Changes to a nanobody modelled against a BrnT family toxin

Target, a bacterial BrnT family toxin: MNFEWNELKDQRNYKKHGIFFAEAATALFDPHAIQIPDHDSDSSEERFIALGYSIKSRLLIVVYTIRTYVGKEEVYRIISARKATKTEQKQYEK

Starting binder, a nanobody: QVQLQESGGGLVQAGGSLRLSCAVSGSISSIDEIDWYRQAPGKQRELVASLFRFGYTKYADSVKGRFTITRDNAKNTVYLQMNSLKPEDTAVYYCHADSVSGGPDPELYEYWGQGTQVTVSS

Structure prediction before any mutation:
């Protein structure tokens, strides 16, 4: 599974939420992660939301897209990440 | 491009309430989250509240239980309801949007409103 992100957004995300995108990517490997498609009305690019535990044992919400470059495998592009709220933790535990 | 316009600031007595509005226009589909920041005189700008897609929210510890961020999709407007206001809540409040853009142009990564003054008197 290949990951990418913008480094300036990664730095902003860490300053804002305390989560680096490298950690966020590990939450996508949680076998119990919940996937929620983000089908906005303007859907120029489909977004996904994962609720899963990172390698640091933090429950995260990770917003990402899947990109396919010509002649290459799918790449998971990380857009944002934060710790889950208490309400979101209840969704994960169901 | 996205434009953000704040309104609803003003002078209020301690213990009072205000509701700030952030009207959103332009390329709305490119927005990942809407936030409220504030900046008091001589202090750094700080995050107050965030609204993510699908209604998930986050608050600074200093405002939890007093402030609520909500969205009216029909009006493309995000609100910050501020209750039990304290003099330390006095600041310029800014609406901010993070974009889903990850391309080479950093000017498309985020957008700021012009700010609205909130003054809480004792």

Numbering ran sequentially along each chain rather than by an antibody scheme. All structures and effects on binding were computed predictions, and none was measured. Each variant was compared with its parent, the best design up to that point.

The site combined basic helical residues (K9, R12, K16), strand residues (I49, R77, I79, R82) and an acidic loop around D38. At the start, binder E33, D35, D98 and E110 formed salt bridges with the basic helical patch. In CDR2, F52 lay against target H17 and R82, and F54 against P37, D38 and I49. CDR3 reached the target's strands, while S29 in CDR1 hydrogen-bonded to target D42.

What F52P with R53K did to predicted binding was reduce it. In the parent's CDR2, F52 had rested on target H17 and R82, and R53 had paired with target D38. The variant could not be placed reliably. Lysine kept the charge, while proline may have strained the loop, but their effects were not separated.

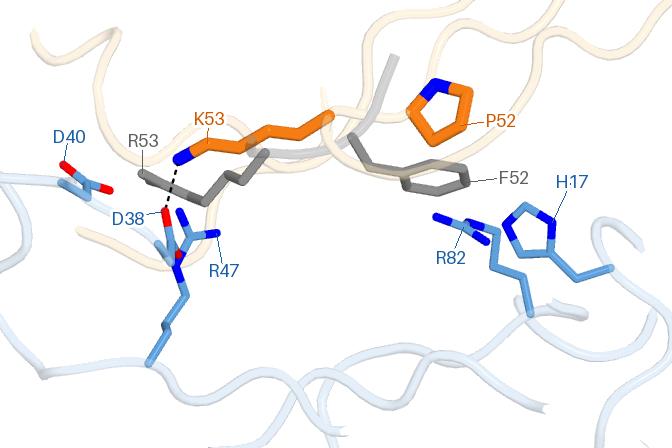
F52P and R53K near target H17, D38 and R82, with old side chains gray, new ones orange and target residues blue. Only one of the repeated predictions is pictured each time, with dashes for its possible hydrogen bonds; the discussion ignores those that don't recur across predictions.

E33R likely disfavored complex formation. This CDR1 glutamate had formed a salt bridge with target K16, and the variant had no dependable pose. Reversing the charge presumably turned attraction to the basic patch into repulsion.

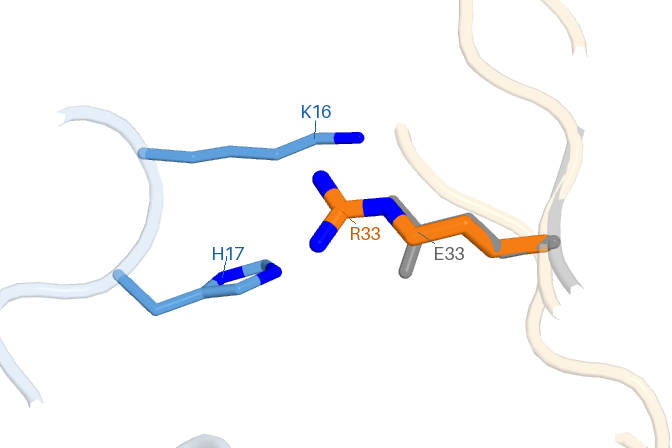
E33R laid onto the parent's pose, beside target K16 and H17.

With R53D, predicted binding stayed about level. Arginine had paired with target D38 while lying near the like-charged R47, and aspartate paired with target R82 instead. The pose shifted, bringing binder D32, E33 and D98 into salt bridges with target K9 but breaking hydrogen bonds to target D42 and S80. Gains and losses apparently balanced.

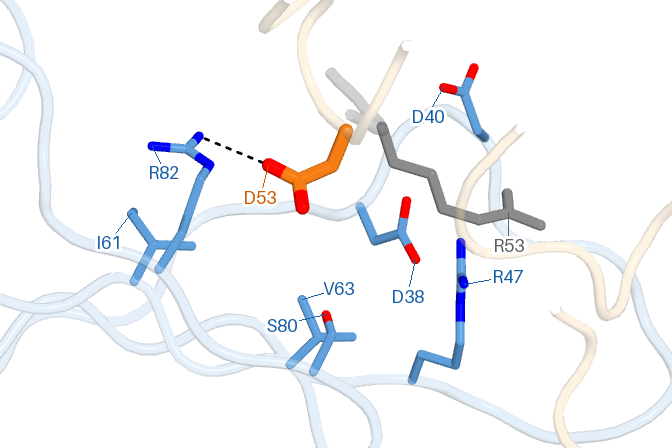
R53D with target D38, R47 and R82.

The verdict on F52L was greatly improved predicted binding. Leucine only grazed target H17 and R82, where the ring had packed. However, binder R53 now settled against target I49 and V63, and Y56 against T87, although V100 left target I79. The smaller side chain may have let the rest of CDR2 seat better. This variant became the parent.

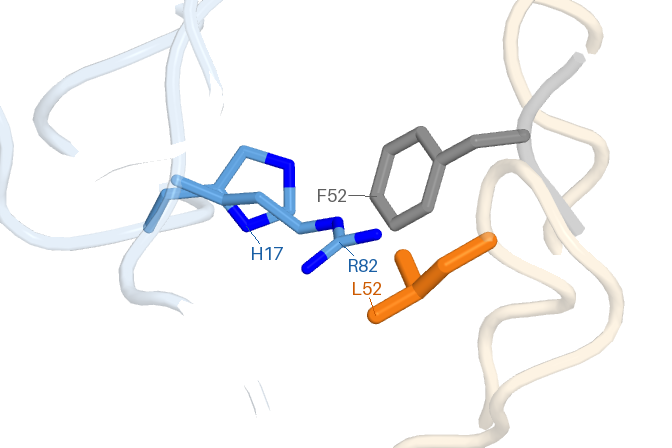
F52L beside target H17 and R82.

What G102D, D105E and E110M did together in CDR3 was sharply reduce predicted binding. D102 made a salt bridge with target R67, replacing glycine's backbone hydrogen bonds to R67 and R77. Position 105 had no stable contact either way. M110 still lay against target R12 but could not pair with its charge, a plausible cost that this combination did not isolate.

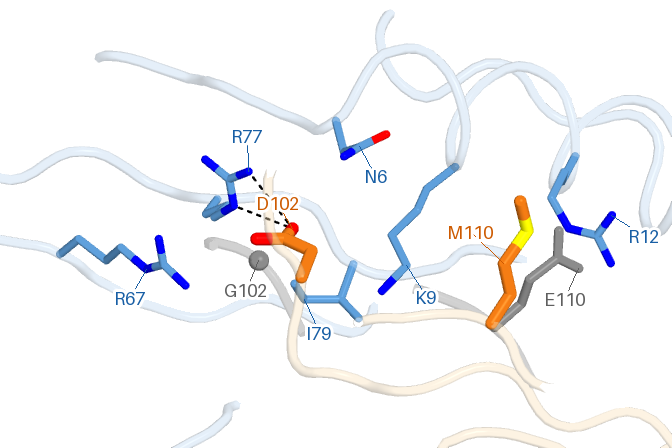
G102D and E110M with target R12, R67 and R77, the parent laid onto the new pose.

F54Y likely disfavored complex formation strongly. Tyrosine kept the packing on target I36 and I49 and gained a backbone hydrogen bond to D40. Nearby, though, binder R53 lost target I49, and Y56 traded target T87 and E88 for R82. The added hydroxyl may have fitted poorly at this hydrophobic patch and disturbed its neighbors.

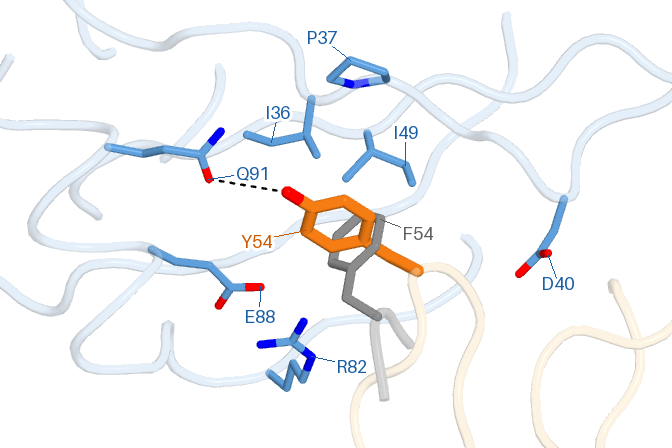
F54Y among target I36, D40 and I49.

When S29R, S99Q and G102D were made together, predicted binding went up. R29 rested on target D42 instead of hydrogen-bonding to it, and Q99 lost serine's backbone bond to target K9. In a shifted pose, D102 paired with target R47 and hydrogen-bonded to S44 and, through the backbone, R67, despite sitting near the acidic E45. Binder D32 also paired with R47. Meeting that arginine with acids may have helped, although G102D had also appeared in a losing combination and could not be credited alone. All three changes were carried forward.

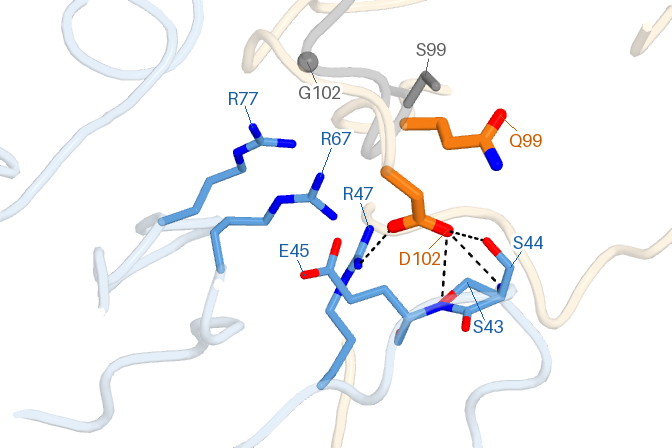
G102D and S99Q near target S44, E45, R47 and R67, the parent laid onto the new pose.

The verdict on F54L, V100R and S101A was much weaker predicted binding. L54 still covered target I36 and I49, and A101 moved a backbone hydrogen bond from target R77 to R67. V100 had packed against target R77 and I79. Arginine there kept I79 and paired with E45, but put positive charge beside target R47, which lost its salt bridge to binder D32. That repulsion may have contributed.

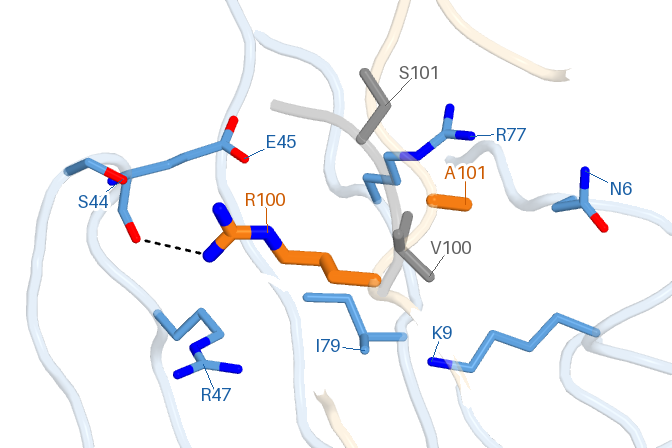
V100R and S101A with target E45, R47, R77 and I79.

What R53S, F54S and D102S did to predicted binding was reduce it greatly, leaving no trustworthy pose. The serines removed the charges that had paired with target D38 and R47, along with the ring covering target I36 and I49. The damage could not be apportioned.

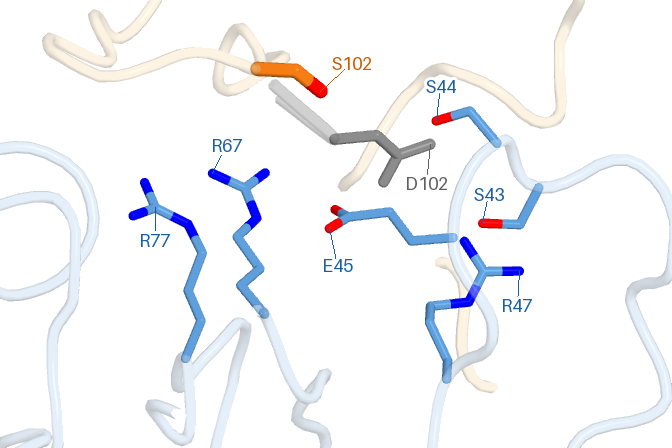
D102S near target S44, E45, R47 and R67.

Q99R with D105E likely favored complex formation. Glutamine in CDR3 had made no lasting contact, whereas R99 formed a salt bridge with target E45. Position 105 only brushed target R77 before and after. The new charge pair was the more evident explanation, though it was not tested alone. Both changes entered the parent.

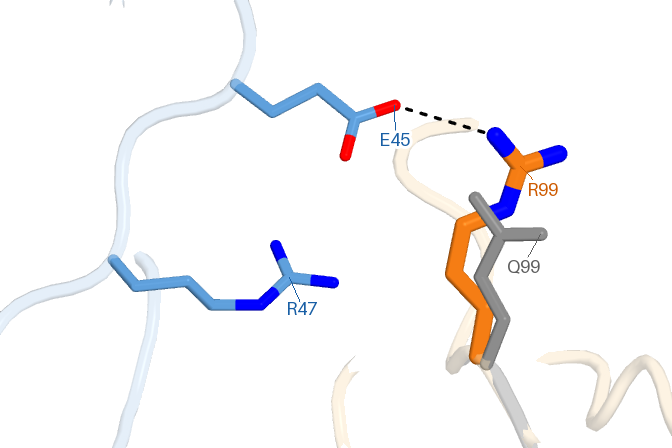
Q99R beside target E45 and R47.

With E33D and E110M, predicted binding fell steeply. The shorter D33 retained the salt bridges to target K9 and K16. M110 replaced the salt bridge to target R12 with packing, and a new hydrogen bond from binder Y37 to R12 evidently did not compensate. Both variants containing E110M had now fared badly, suggesting that R12 preferred an acidic partner there.

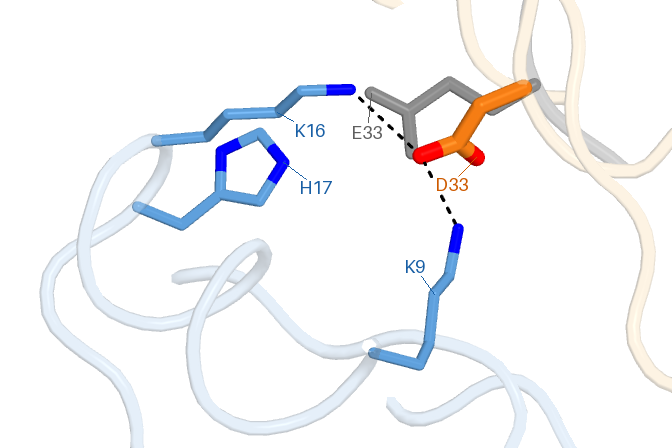
E33D with target K9, K16 and H17.

The verdict on D102Y with L108I was a large drop in predicted binding. Y102 lay against target E45, T65 and R67 but gave up the salt bridge to R47. Leucine at 108 had nestled against target N6, L8 and K9, while isoleucine held no stable contact, perhaps because it branches closer to the backbone. Either loss could have mattered.

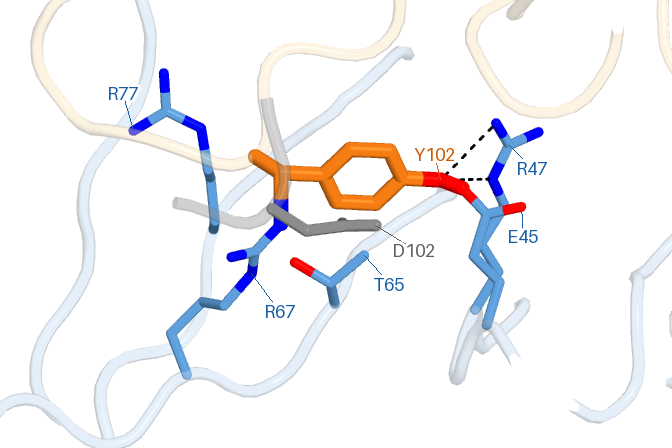
D102Y among target E45, R47, T65 and R67.

What Y56S did to predicted binding was weaken it greatly. The CDR2 tyrosine had packed against target R82 and T85, and serine scarcely reached T85. The pose shifted, and binder D32 and E33 lost their salt bridges to target R47 and K9. The large ring probably braced this edge of the interface.

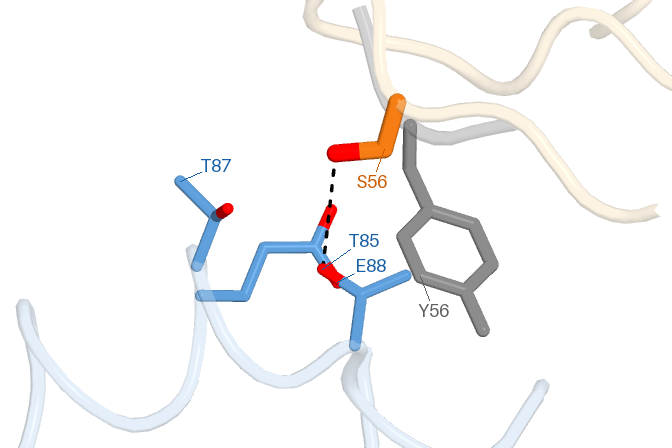
Y56S near target T85, T87 and E88, the parent laid onto the new pose.

H96Y likely left complex formation essentially unaffected. This CDR3 histidine had hardly met target R12. Tyrosine hydrogen-bonded to it, but binder D98 stopped packing on target K9. The extra bond brought no clear gain, and the parent was retained.

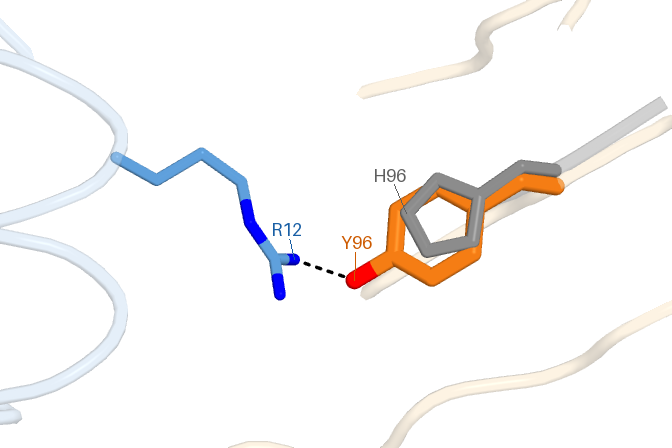
H96Y beside target R12.

When R29K, P104F and E105Y were introduced, predicted binding went far down. K29 stayed against target D40 but lacked arginine's hydrogen bond to the H39 backbone. F104 packed on target Y69 at the expense of backbone hydrogen bonds to Y69 and R77, and Y105 found no regular partner. Binder L108 also left target N6. Losing proline may have loosened CDR3, among other possible causes.

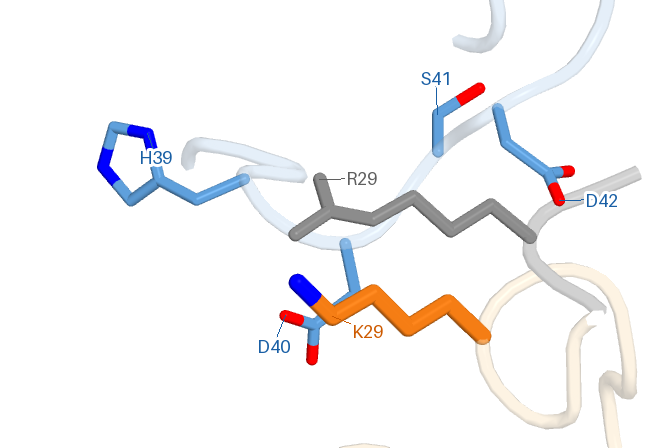
R29K by target H39, D40, S41 and D42.

The verdict on R53P with E105N was sharply reduced predicted binding. Proline touched target V63 but lost arginine's contacts with D38 and R47, while N105 lost only a glancing contact with target R77. Binder V100 also let go of target R47 and I79. Since R53D had been tolerated in an earlier parent, backbone restriction or the absence of any charged partner seemed likelier than a strict need for arginine.

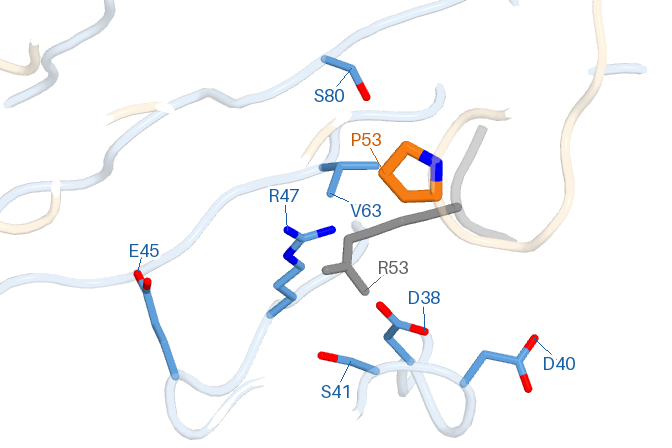
R53P with target D38, R47 and V63.

What S101Y did to predicted binding was lower it. The backbone hydrogen bond to target R77 survived, and the ring added no contact. Neighboring D102, however, lost its salt bridge to target R47, so the bulk may have acted indirectly by reshaping CDR3.

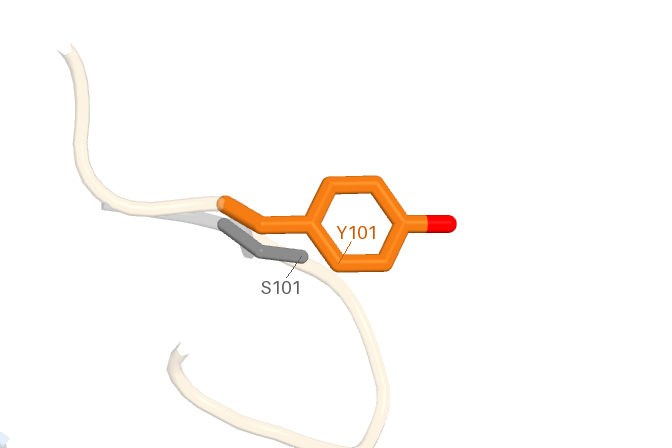
S101Y, with no target residue close enough to be drawn.

V100T with G103L likely disfavored complex formation by a wide margin. T100 hydrogen-bonded to target R47 and kept I79, but no longer packed on R77. L103 lost glycine's backbone bond to target R77 and merely skimmed R67. Both changes thus withdrew contact from R77, and the loop may have needed glycine's conformational freedom.

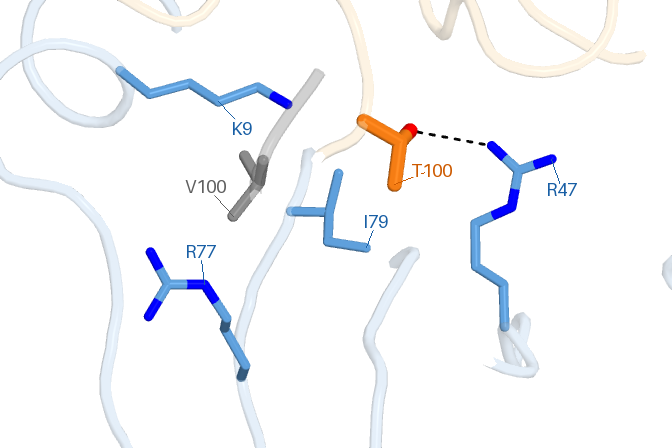
V100T among target R47, R77 and I79.

With D32N, Y56L and P104K, predicted binding dropped heavily. N32 kept target I79 and hydrogen-bonded to S80, but the neutral amide forfeited the salt bridge to R47. L56 preserved packing on target R82 and T85. K104 lost the backbone bonds to target Y69 and R77. The pose shifted as well, and no single change could be blamed.

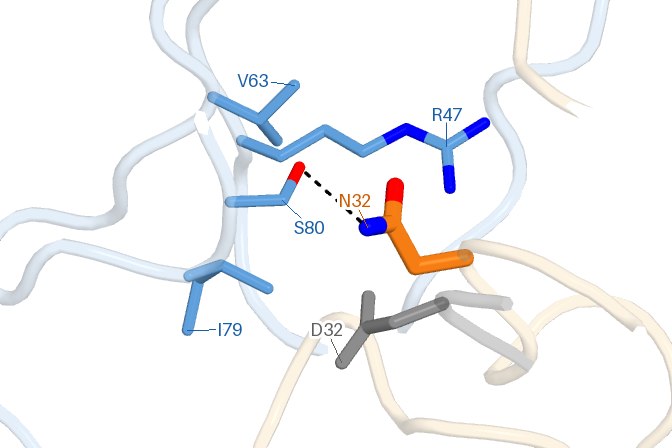
D32N with target R47, I79 and S80.

The best design was the Q99R and D105E variant, which differed from the start by S29R, F52L, S99R, G102D and D105E. Its interface was modelled with confidence, and its predicted binding was far better than the starting nanobody's.

Final binder: QVQLQESGGGLVQAGGSLRLSCAVSGSIRSIDEIDWYRQAPGKQRELVASLLRFGYTKYADSVKGRFTITRDNAKNTVYLQMNSLKPEDTAVYYCHADRVSDGPEPELYEYWGQGTQVTVSS

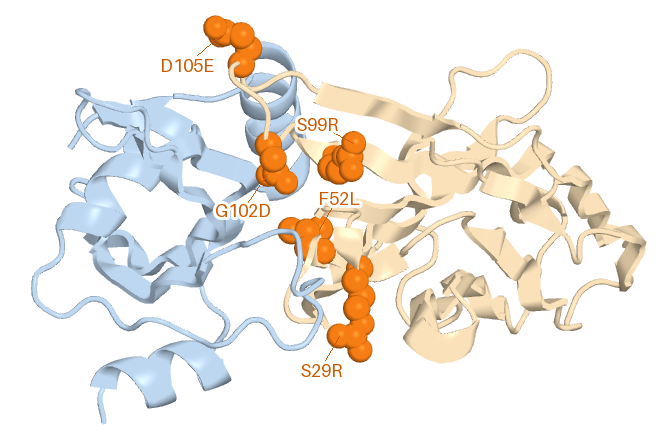
The whole final complex, with the target pale blue, the binder pale orange and side chains that differ from the start as orange spheres.

Overall, the predictions favored acids facing the target's basic residues: binder E33, D35, D98 and E110 toward K9, R12 and K16, and D32 and D102 toward R47. Arginines at binder 29, 53 and 99 met the target's acidic loops, although 53 had tolerated aspartate early on. In CDR2, the preferred side chains were leucine at 52 beside target H17, phenylalanine at 54 on target I36 and I49, and a large residue such as tyrosine at 56 on target R82 and T85. CDR3 did best with V100 on target I79, L108 against target N6, L8 and K9, and a compact S101, G103 and P104 presenting their backbone to target R77.

The clearest things to avoid, each tested alone, were a positive charge at binder 33, a ring hydroxyl at 54, serine at 56 and a bulky ring at 101. Combined changes also argued, less directly, against proline at 52 or 53, neutralizing 32, 102 or 110, and replacing G103 or P104.